The target was a glutaredoxin from the Terrabacteria group.

Target sequence: MKFYGSTECSRCRAAIAELDEAGTEYEFFDVIESKDNLKEFLQLRDSSALFDVARVEGRIGIPAFVKDNGELTLSISDVK

Starting minibinder sequence: SKKEVKKMVKEAVRILALFKILLKEKGGLSKGVRDYLEAKKLVDEIVELDKKGEATPEKVDKVLDIIFKSIKELAKQ

The two are predicted to dock like this:
């Protein structure tokens, strides 16, 4: 499972702790530390209606998760 | 290629929009505002060059690097 986020984000740090406690395997893509990760995240964000609320409210929209089947979700309960 | 340069300019515009969001989340710190205004100026310039067909990959990539560095600094405040 791919996890797009940042260690500078409190919600992302909480998600890391929750996934680690659950024993869930993930690959972390830091969108602040890597320009390539940021570009990839922004393509997902632009192309998905899941980010409509984040766009309206002026938020980045992290943490964001892509399941192994390619399904995008913003809900940690979908990937634990 | 001219198609690749246009893609890079669109990426710069998207990254600038993210910078504005992050600046709002950080409460509009004075250095962050100055860095955002500089980033916006640079992006506006490459958008105008792209409209004229004069944007180069080298110039656009340099602008992308400047914006990304400013975003990274702001995120750590």
């Amino acid at each position: 499972m791919k996890f797009y986020g940042s260690t500078e984000c409190s919600r992302c740090r909480a998600a890391i702790a929750e996934l680690d406690e659950a024993g869930t395997e993930y690959e972390f893509f830091d969108v602040i530390e890597s320009k390539d990760n940021l570009k990839e995240f922004l393509q997902l964000r632009d192309s998905s209606a899941l980010f409509d609320v984040a766009r309206v409210e002026g938020r980045i929209g992290i943490p964001a998760f892509v399941k192994d089947n390619g399904e995008l979700t913003l809900s940690i309960s979908d990937v634990k | 290629s001219k198609k690749e340069v246009k893609k890079m300019v669109k990426e710069a515009v998207r990254i600038l929009a993210l910078f504005k969001i992050l600046l709002k989340e950080k409460g509009g710190l004075s250095k962050g505002v100055r860095d955002y205004l500089e980033a916006k100026k640079l992006v506006d310039e490459i958008v105008e060059l792209d409209k004229k067909g004069e944007a180069t990959p080298e110039k656009v990539d340099k602008v992308l690097d400047i914006i990304f560095k400013s975003i990274k600094e702001l995120a750590k405040q």

All structures and mutation effects described here came from a predictive model, and none was measured.

## Step 1: Leu18Val + Phe68Tyr

The binder carrying Leu18Val + Phe68Tyr was predicted to bind worse than the starting design, which remained the reference (the best design so far, on which each step was built). Leu18, on binder helix 1, had rested against target Leu38, Leu42 and Ile60, while Phe68, on helix 3, had covered target Ile32 through Lys35 and Leu38. The model could not place the variant reliably, so its contacts were unknown. A shorter valine may have underfilled the hydrophobic patch, or the tyrosine hydroxyl may have been hard to accommodate, but the two effects were not separated.

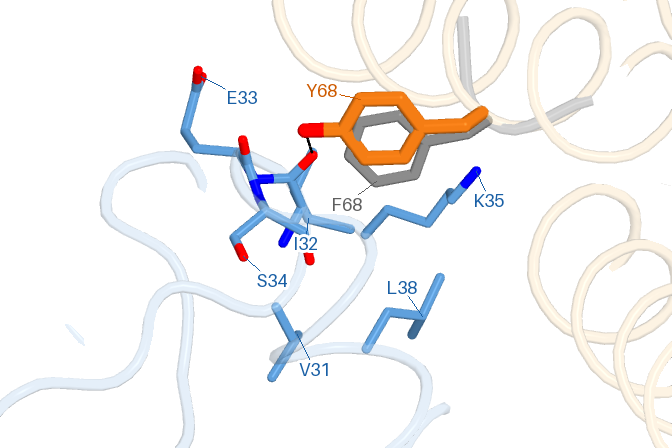
Phe68Tyr is shown with target Val31 through Lys35 and Leu38, with the old side chain in gray, the new one in orange and target residues in blue. In every panel, a dashed line is a polar contact in that particular model; some don't hold up in repeat predictions, and the text doesn't count them.

## Step 2: Lys72Glu

Lys72Glu made binding less likely, by the model, and was not kept. In the reference, Lys72 on binder helix 3 formed a salt bridge with Glu33 in a target loop. No dependable pose emerged for the variant, but the charge reversal presumably replaced that attraction with repulsion between carboxylates.

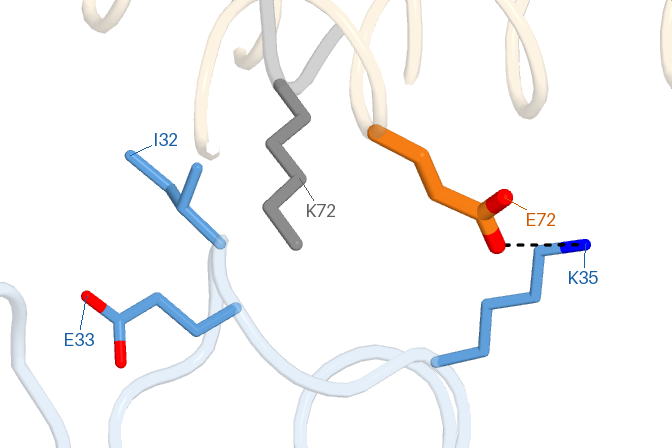
Lys72Glu is shown with target Ile32, Glu33 and Lys35.

## Step 3: Glu25Gly + Asp65Glu

With Glu25Gly + Asp65Glu, the design was predicted to bind worse, and the reference stood. Glu25 on binder helix 1 had only grazed target Gly58, Arg59 and Ile60, whereas Asp65 on helix 3 had formed a salt bridge with target Lys35. The variant's position on the target was uncertain. Glycine may have loosened the helix, and glutamate, although still negative, may have held its charge at a less suitable distance from the lysine.

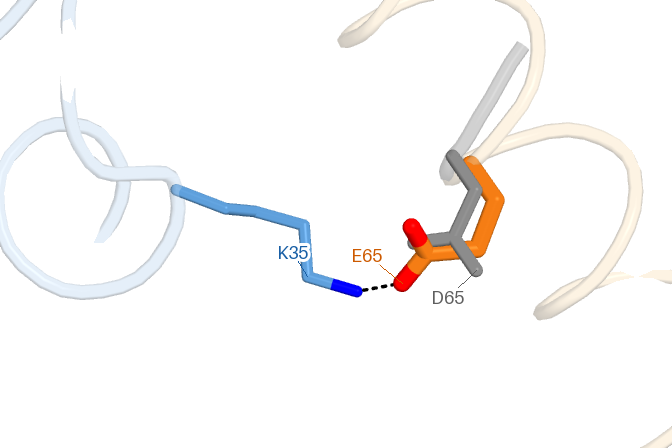
Asp65Glu is shown beside target Lys35.

## Step 4: Glu11Trp + Ala75Asn

The model rated Glu11Trp + Ala75Asn less likely to bind, so both mutations were dropped. Glu11 on binder helix 1 had lain along target Lys39 and paired with its charge, and Ala75 on helix 3 had sat against target Ile32. Tryptophan could not supply the salt bridge, and asparagine would have brought a polar amide to a hydrophobic contact. Either could have contributed, although there was no trustworthy structure of the variant complex in which to check.

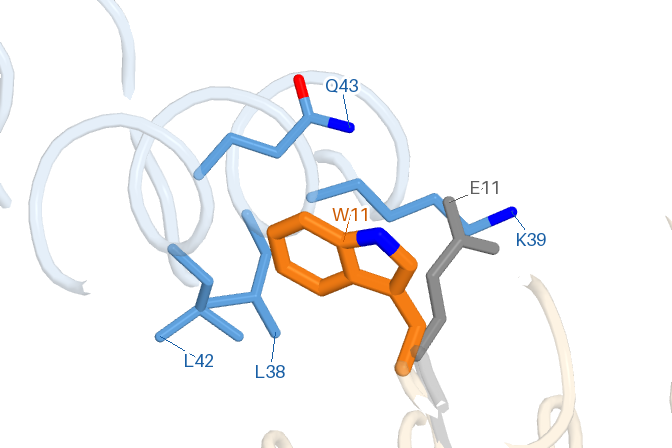
Glu11Trp is shown with target Leu38, Lys39, Leu42 and Gln43, with the variant laid onto the reference pose.

## Step 5: Phe68Lys

Phe68Lys was predicted to bind worse, leaving the starting design as the reference. The binder's aromatic ring had lain across target Ile32, Glu33, Ser34, Lys35 and Leu38, and the model found no convincing arrangement with lysine in its place. A positive charge was probably ill suited to a site bordered by the target's hydrophobic Ile32 and Leu38 and its positive Lys35.

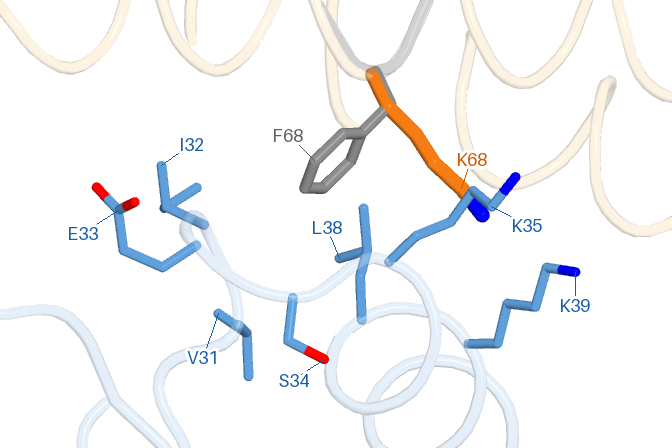
Phe68Lys is superimposed on the reference pose, with target Val31 through Lys35, Leu38 and Lys39 drawn.

## Step 6: Leu18Phe

Leu18Phe was predicted to bind far better and became the reference. Binder Phe18 retained the leucine's contacts with target Leu38, Leu42 and Ile60 and also reached Ile32. The larger ring apparently filled more of the hydrophobic surface where the target's helix met its loops. Elsewhere, binder Lys76 gained a salt bridge with target Glu8, and binder Ile21 lost contact with target Gly58. The gain belonged to this single mutation, though part of it may have come through those accompanying shifts.

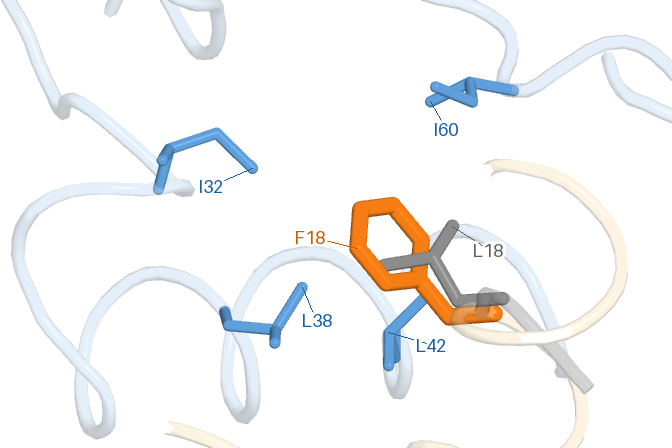
Leu18Phe is shown with target Ile32, Leu38, Leu42 and Ile60.

## Step 7: Ile15Val + Phe68Val

Ile15Val + Phe68Val left predicted binding about the same and was not carried forward. On binder helix 1, Ile15 had contacted target Leu38, and Val15 touched both Leu38 and Leu42. Val68 kept only target Lys35 from the phenylalanine's broad footprint, and binder Leu64 also came against that lysine. The contacts did not readily explain why losing so much packing cost so little. An aromatic ring at position 68 appeared dispensable, at least alongside Phe18 and Val15.

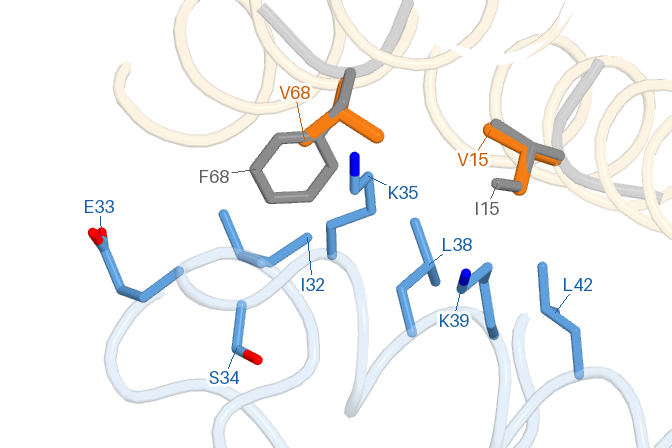
Ile15Val + Phe68Val is shown with target Ile32 through Lys35, Leu38, Lys39 and Leu42.

## Step 8: Phe18Pro + Lys72Ala

By the model, Phe18Pro + Lys72Ala was far less likely to bind, and the reference was retained. The variant could not be positioned with confidence. Proline removed the ring that had spanned target Ile32, Leu38, Leu42 and Ile60 and, lacking a backbone amide hydrogen, may also have distorted binder helix 1. Alanine removed the charge that had paired with target Glu33. Both binding helices were altered at once, so the loss could not be apportioned.

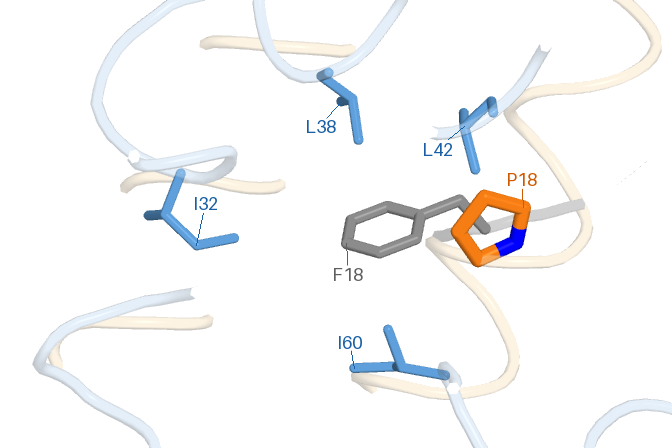
Phe18Pro is laid onto the reference pose, with target Ile32, Leu38, Leu42 and Ile60 drawn.

## Step 9: Ile15Met

The Ile15Met variant was predicted to bind better, and Met15 joined Phe18 in the reference. Where the binder's isoleucine had contacted only target Leu38, methionine lay against Lys35, Leu38 and Lys39. Its longer, unbranched side chain probably followed the target helix more closely. Lysines offer a nonpolar stretch of carbons beneath their charged tips, which may explain why a hydrophobic residue suited this spot.

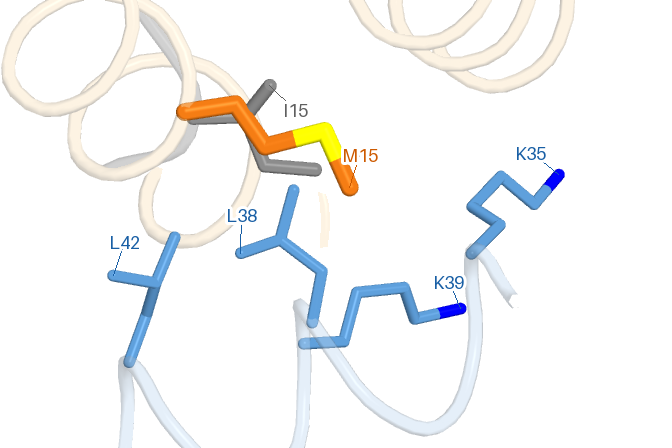
Ile15Met is shown with target Lys35, Leu38, Lys39 and Leu42.

## Step 10: Lys72Glu

Lys72Glu, now made alongside Met15 and Phe18, was predicted to bind far worse and was discarded. The salt bridge to target Glu33 gave way to a close approach of like charges, and binder Lys76 lost its salt bridge with target Glu8. This supported the repulsion inferred in step 2. Better hydrophobic packing on helix 1 evidently did not offset a mismatched charge on helix 3.

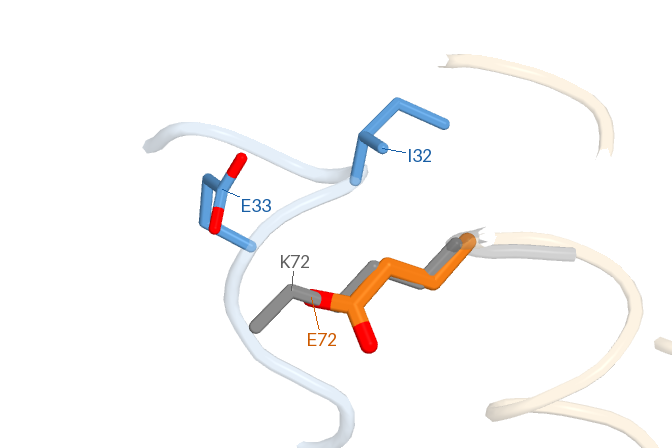
Lys72Glu is shown next to target Ile32 and Glu33.

## Step 11: Ile71Val + Ala75Leu

Ile71Val + Ala75Leu made binding far less likely in the model, so the reference did not change. Ile71 on binder helix 3 had lightly brushed target Ile32 and Leu38, and valine brushed only Leu38. Leu75 contacted target Ile32, as alanine had.

The wider interface also shifted. Binder Phe18 lost target Ile32, and binder Met15 exchanged target Lys35 and Lys39 for Leu42, while binder Leu22 and Lys76 gained packing against target Ile60 and Glu8, respectively. The packing acquired in steps 6 and 9 was thus undone. The bulkier leucine may have nudged the binder out of position, although a contribution from Val71 could not be excluded.

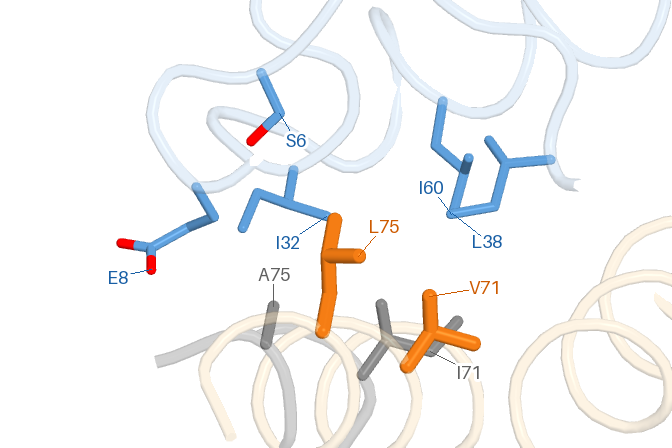
Ile71Val + Ala75Leu is shown with target Ser6, Glu8, Ile32, Leu38 and Ile60.

## Step 12: Glu11Gln + Lys72Phe

The design with Glu11Gln + Lys72Phe was predicted to bind far worse and was set aside. Each mutation removed a binder charge that had formed a salt bridge, Glu11 with target Lys39 and Lys72 with target Glu33. The model gave no reliable complex for the variant. The outcome was consistent with a need for complementary charges around the hydrophobic patch, without showing which pairing mattered more.

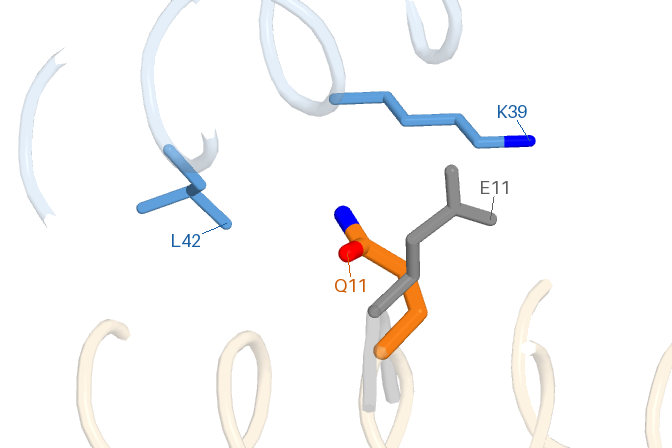
Glu11Gln is shown with target Lys39 and Leu42.

## Step 13: Gly28Met

Gly28Met was about as likely to bind as the reference, by the model, and was not adopted. Position 28 lay in a binder loop, and neither glycine nor methionine made a persistent contact with the target. The added hydrophobic side chain presumably had no target surface within easy reach.

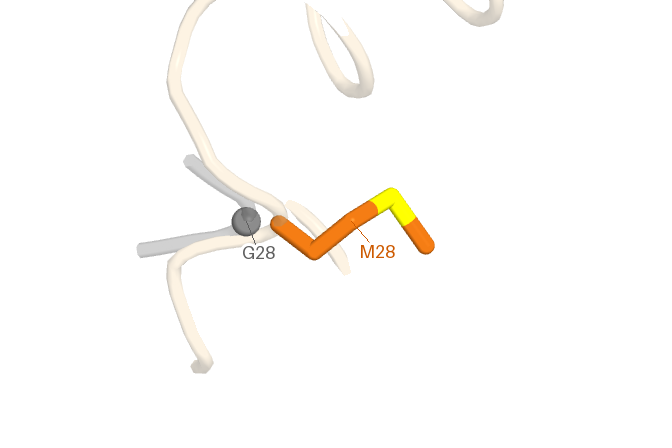
Gly28Met is shown with no target residue close enough to be drawn.

## Step 14: Glu25Ala

Predicted binding was worse with Glu25Ala, and the glutamate was retained. Binder Glu25 had made only a glancing contact with target Ile60, and alanine made no consistent contact. So small a difference did not account for the outcome.

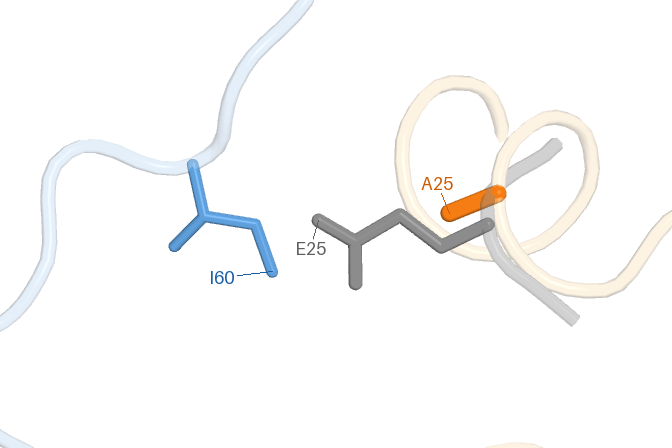
Glu25Ala is shown with target Ile60.

## Step 15: Ile21Leu + Leu64Gln

Ile21Leu + Leu64Gln was more likely to bind, by the model, and both mutations entered the reference. On binder helix 1, Ile21 had rested on target Arg59 and Ile60, whereas leucine rested on Gly58 and Ile60. On helix 3, Leu64 had scarcely reached target Lys35, but glutamine formed hydrogen bonds with both Lys35 and Lys39. Binder Lys76 also gained packing against target Glu8. An amide that accepts hydrogen bonds plausibly suited the lysine tips better than a hydrocarbon did, though this step alone could not assign the gain to either mutation.

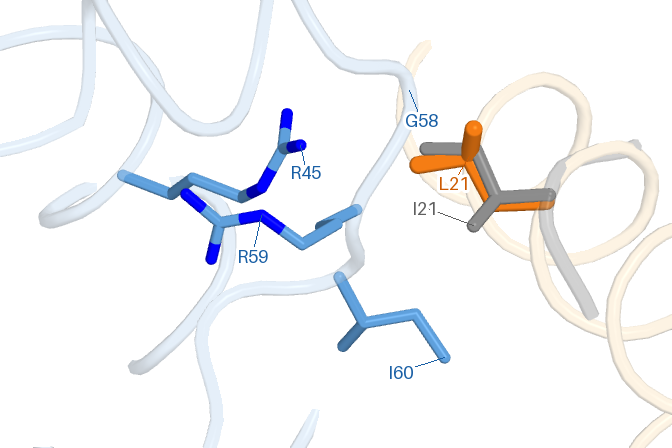
Ile21Leu is shown with target Arg45, Gly58, Arg59 and Ile60.

## Step 16: Leu21Ile + Gly28Met

Leu21Ile + Gly28Met produced no appreciable change in predicted binding, so the reference kept Leu21 and Gly28. Binder Ile21 returned to target Arg59 and Ile60, binder Glu25 settled against Ile60, and Met28 again had no lasting target contact. Because Gly28Met alone had been neutral, leucine and isoleucine appeared roughly interchangeable at position 21. This pointed to Gln64, still present here, as the likelier source of the gain in step 15.

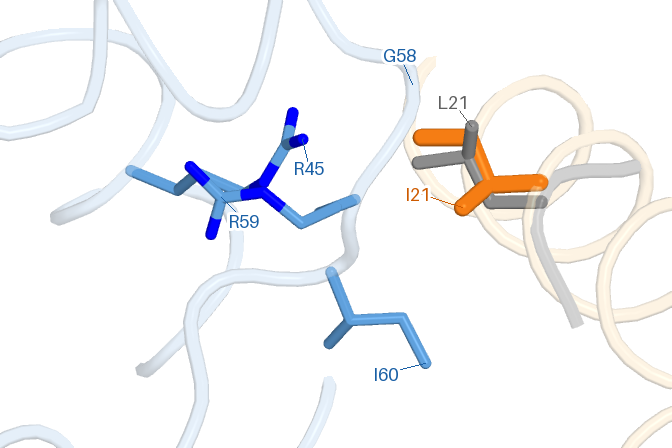
Leu21Ile is shown with target Arg45 and Gly58 through Ile60.

## Step 17: Glu25Pro + Lys72Arg

The Glu25Pro + Lys72Arg variant was predicted to bind about as well as the reference and did not replace it. Binder Arg72 lay against target Ile32 and formed a salt bridge with Glu33, just as lysine did in the reference, suggesting that either positive side chain could serve. Binder Pro25 lost the glutamate's marginal contact with target Ile60. The contacts left unexplained why proline, usually disruptive in a helix, was tolerated in this pair when alanine alone had not been.

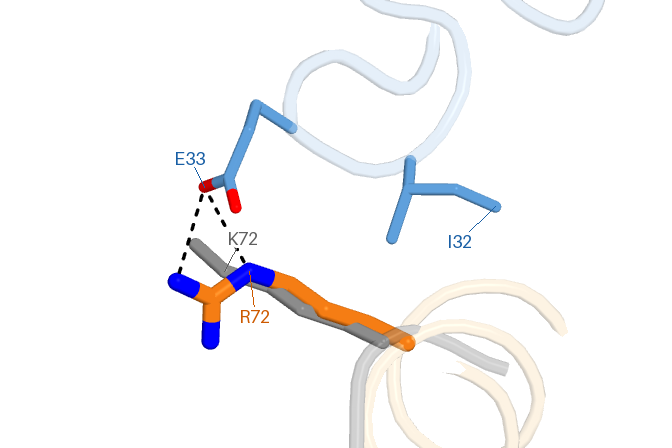
Lys72Arg is shown with target Ile32 and Glu33.

## Final design and target preferences

The best design overall was the reference from step 15. It carried Ile15Met + Leu18Phe + Ile21Leu + Leu64Gln and was predicted to bind far better than the starting design, with a confidently modelled interface.

Final sequence: SKKEVKKMVKEAVRMLAFFKLLLKEKGGLSKGVRDYLEAKKLVDEIVELDKKGEATPEKVDKVQDIIFKSIKELAKQ

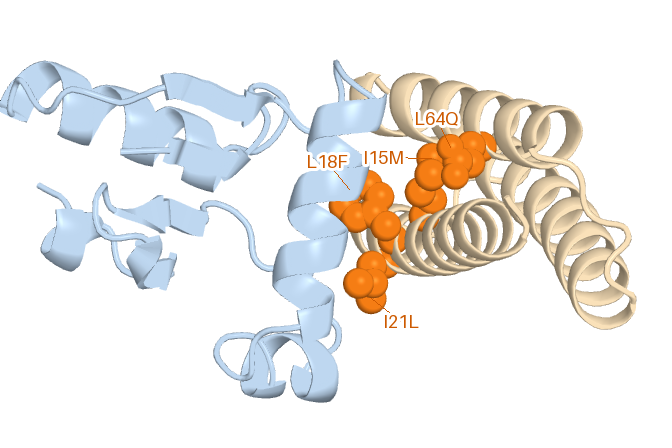
The final complex is shown with the target in pale blue, the binder in pale orange and the side chains that differ from the start as orange spheres.

The predictions favored close hydrophobic coverage of target Ile32, Leu38, Leu42 and Ile60. On the binder, this meant phenylalanine at position 18, a flexible methionine at 15 and either leucine or isoleucine at 21. Binder Phe68 and the small Ala75 completed the packing, although valine at 68 was tolerated together with Val15.

Around that patch, the model favored complementary polar groups. The clearest preference was for a positive residue at binder position 72, facing target Glu33, and glutamine at 64 appeared to suit target Lys35 and Lys39. The final design also paired binder Glu11 with target Lys39, binder Arg14 with target Asp46, binder Asp61 and Asp65 with target Lys35, and binder Lys76 with target Glu8 and Glu33, though none of these salt bridges was tested in isolation.

Single mutations that the predictions disfavored placed glutamate at binder position 72, lysine at 68 or alanine at 25. Valine or proline at 18, larger residues at 75 and loss of the negative charge at 11 also appeared best avoided, with less certainty because each was tried only alongside another mutation.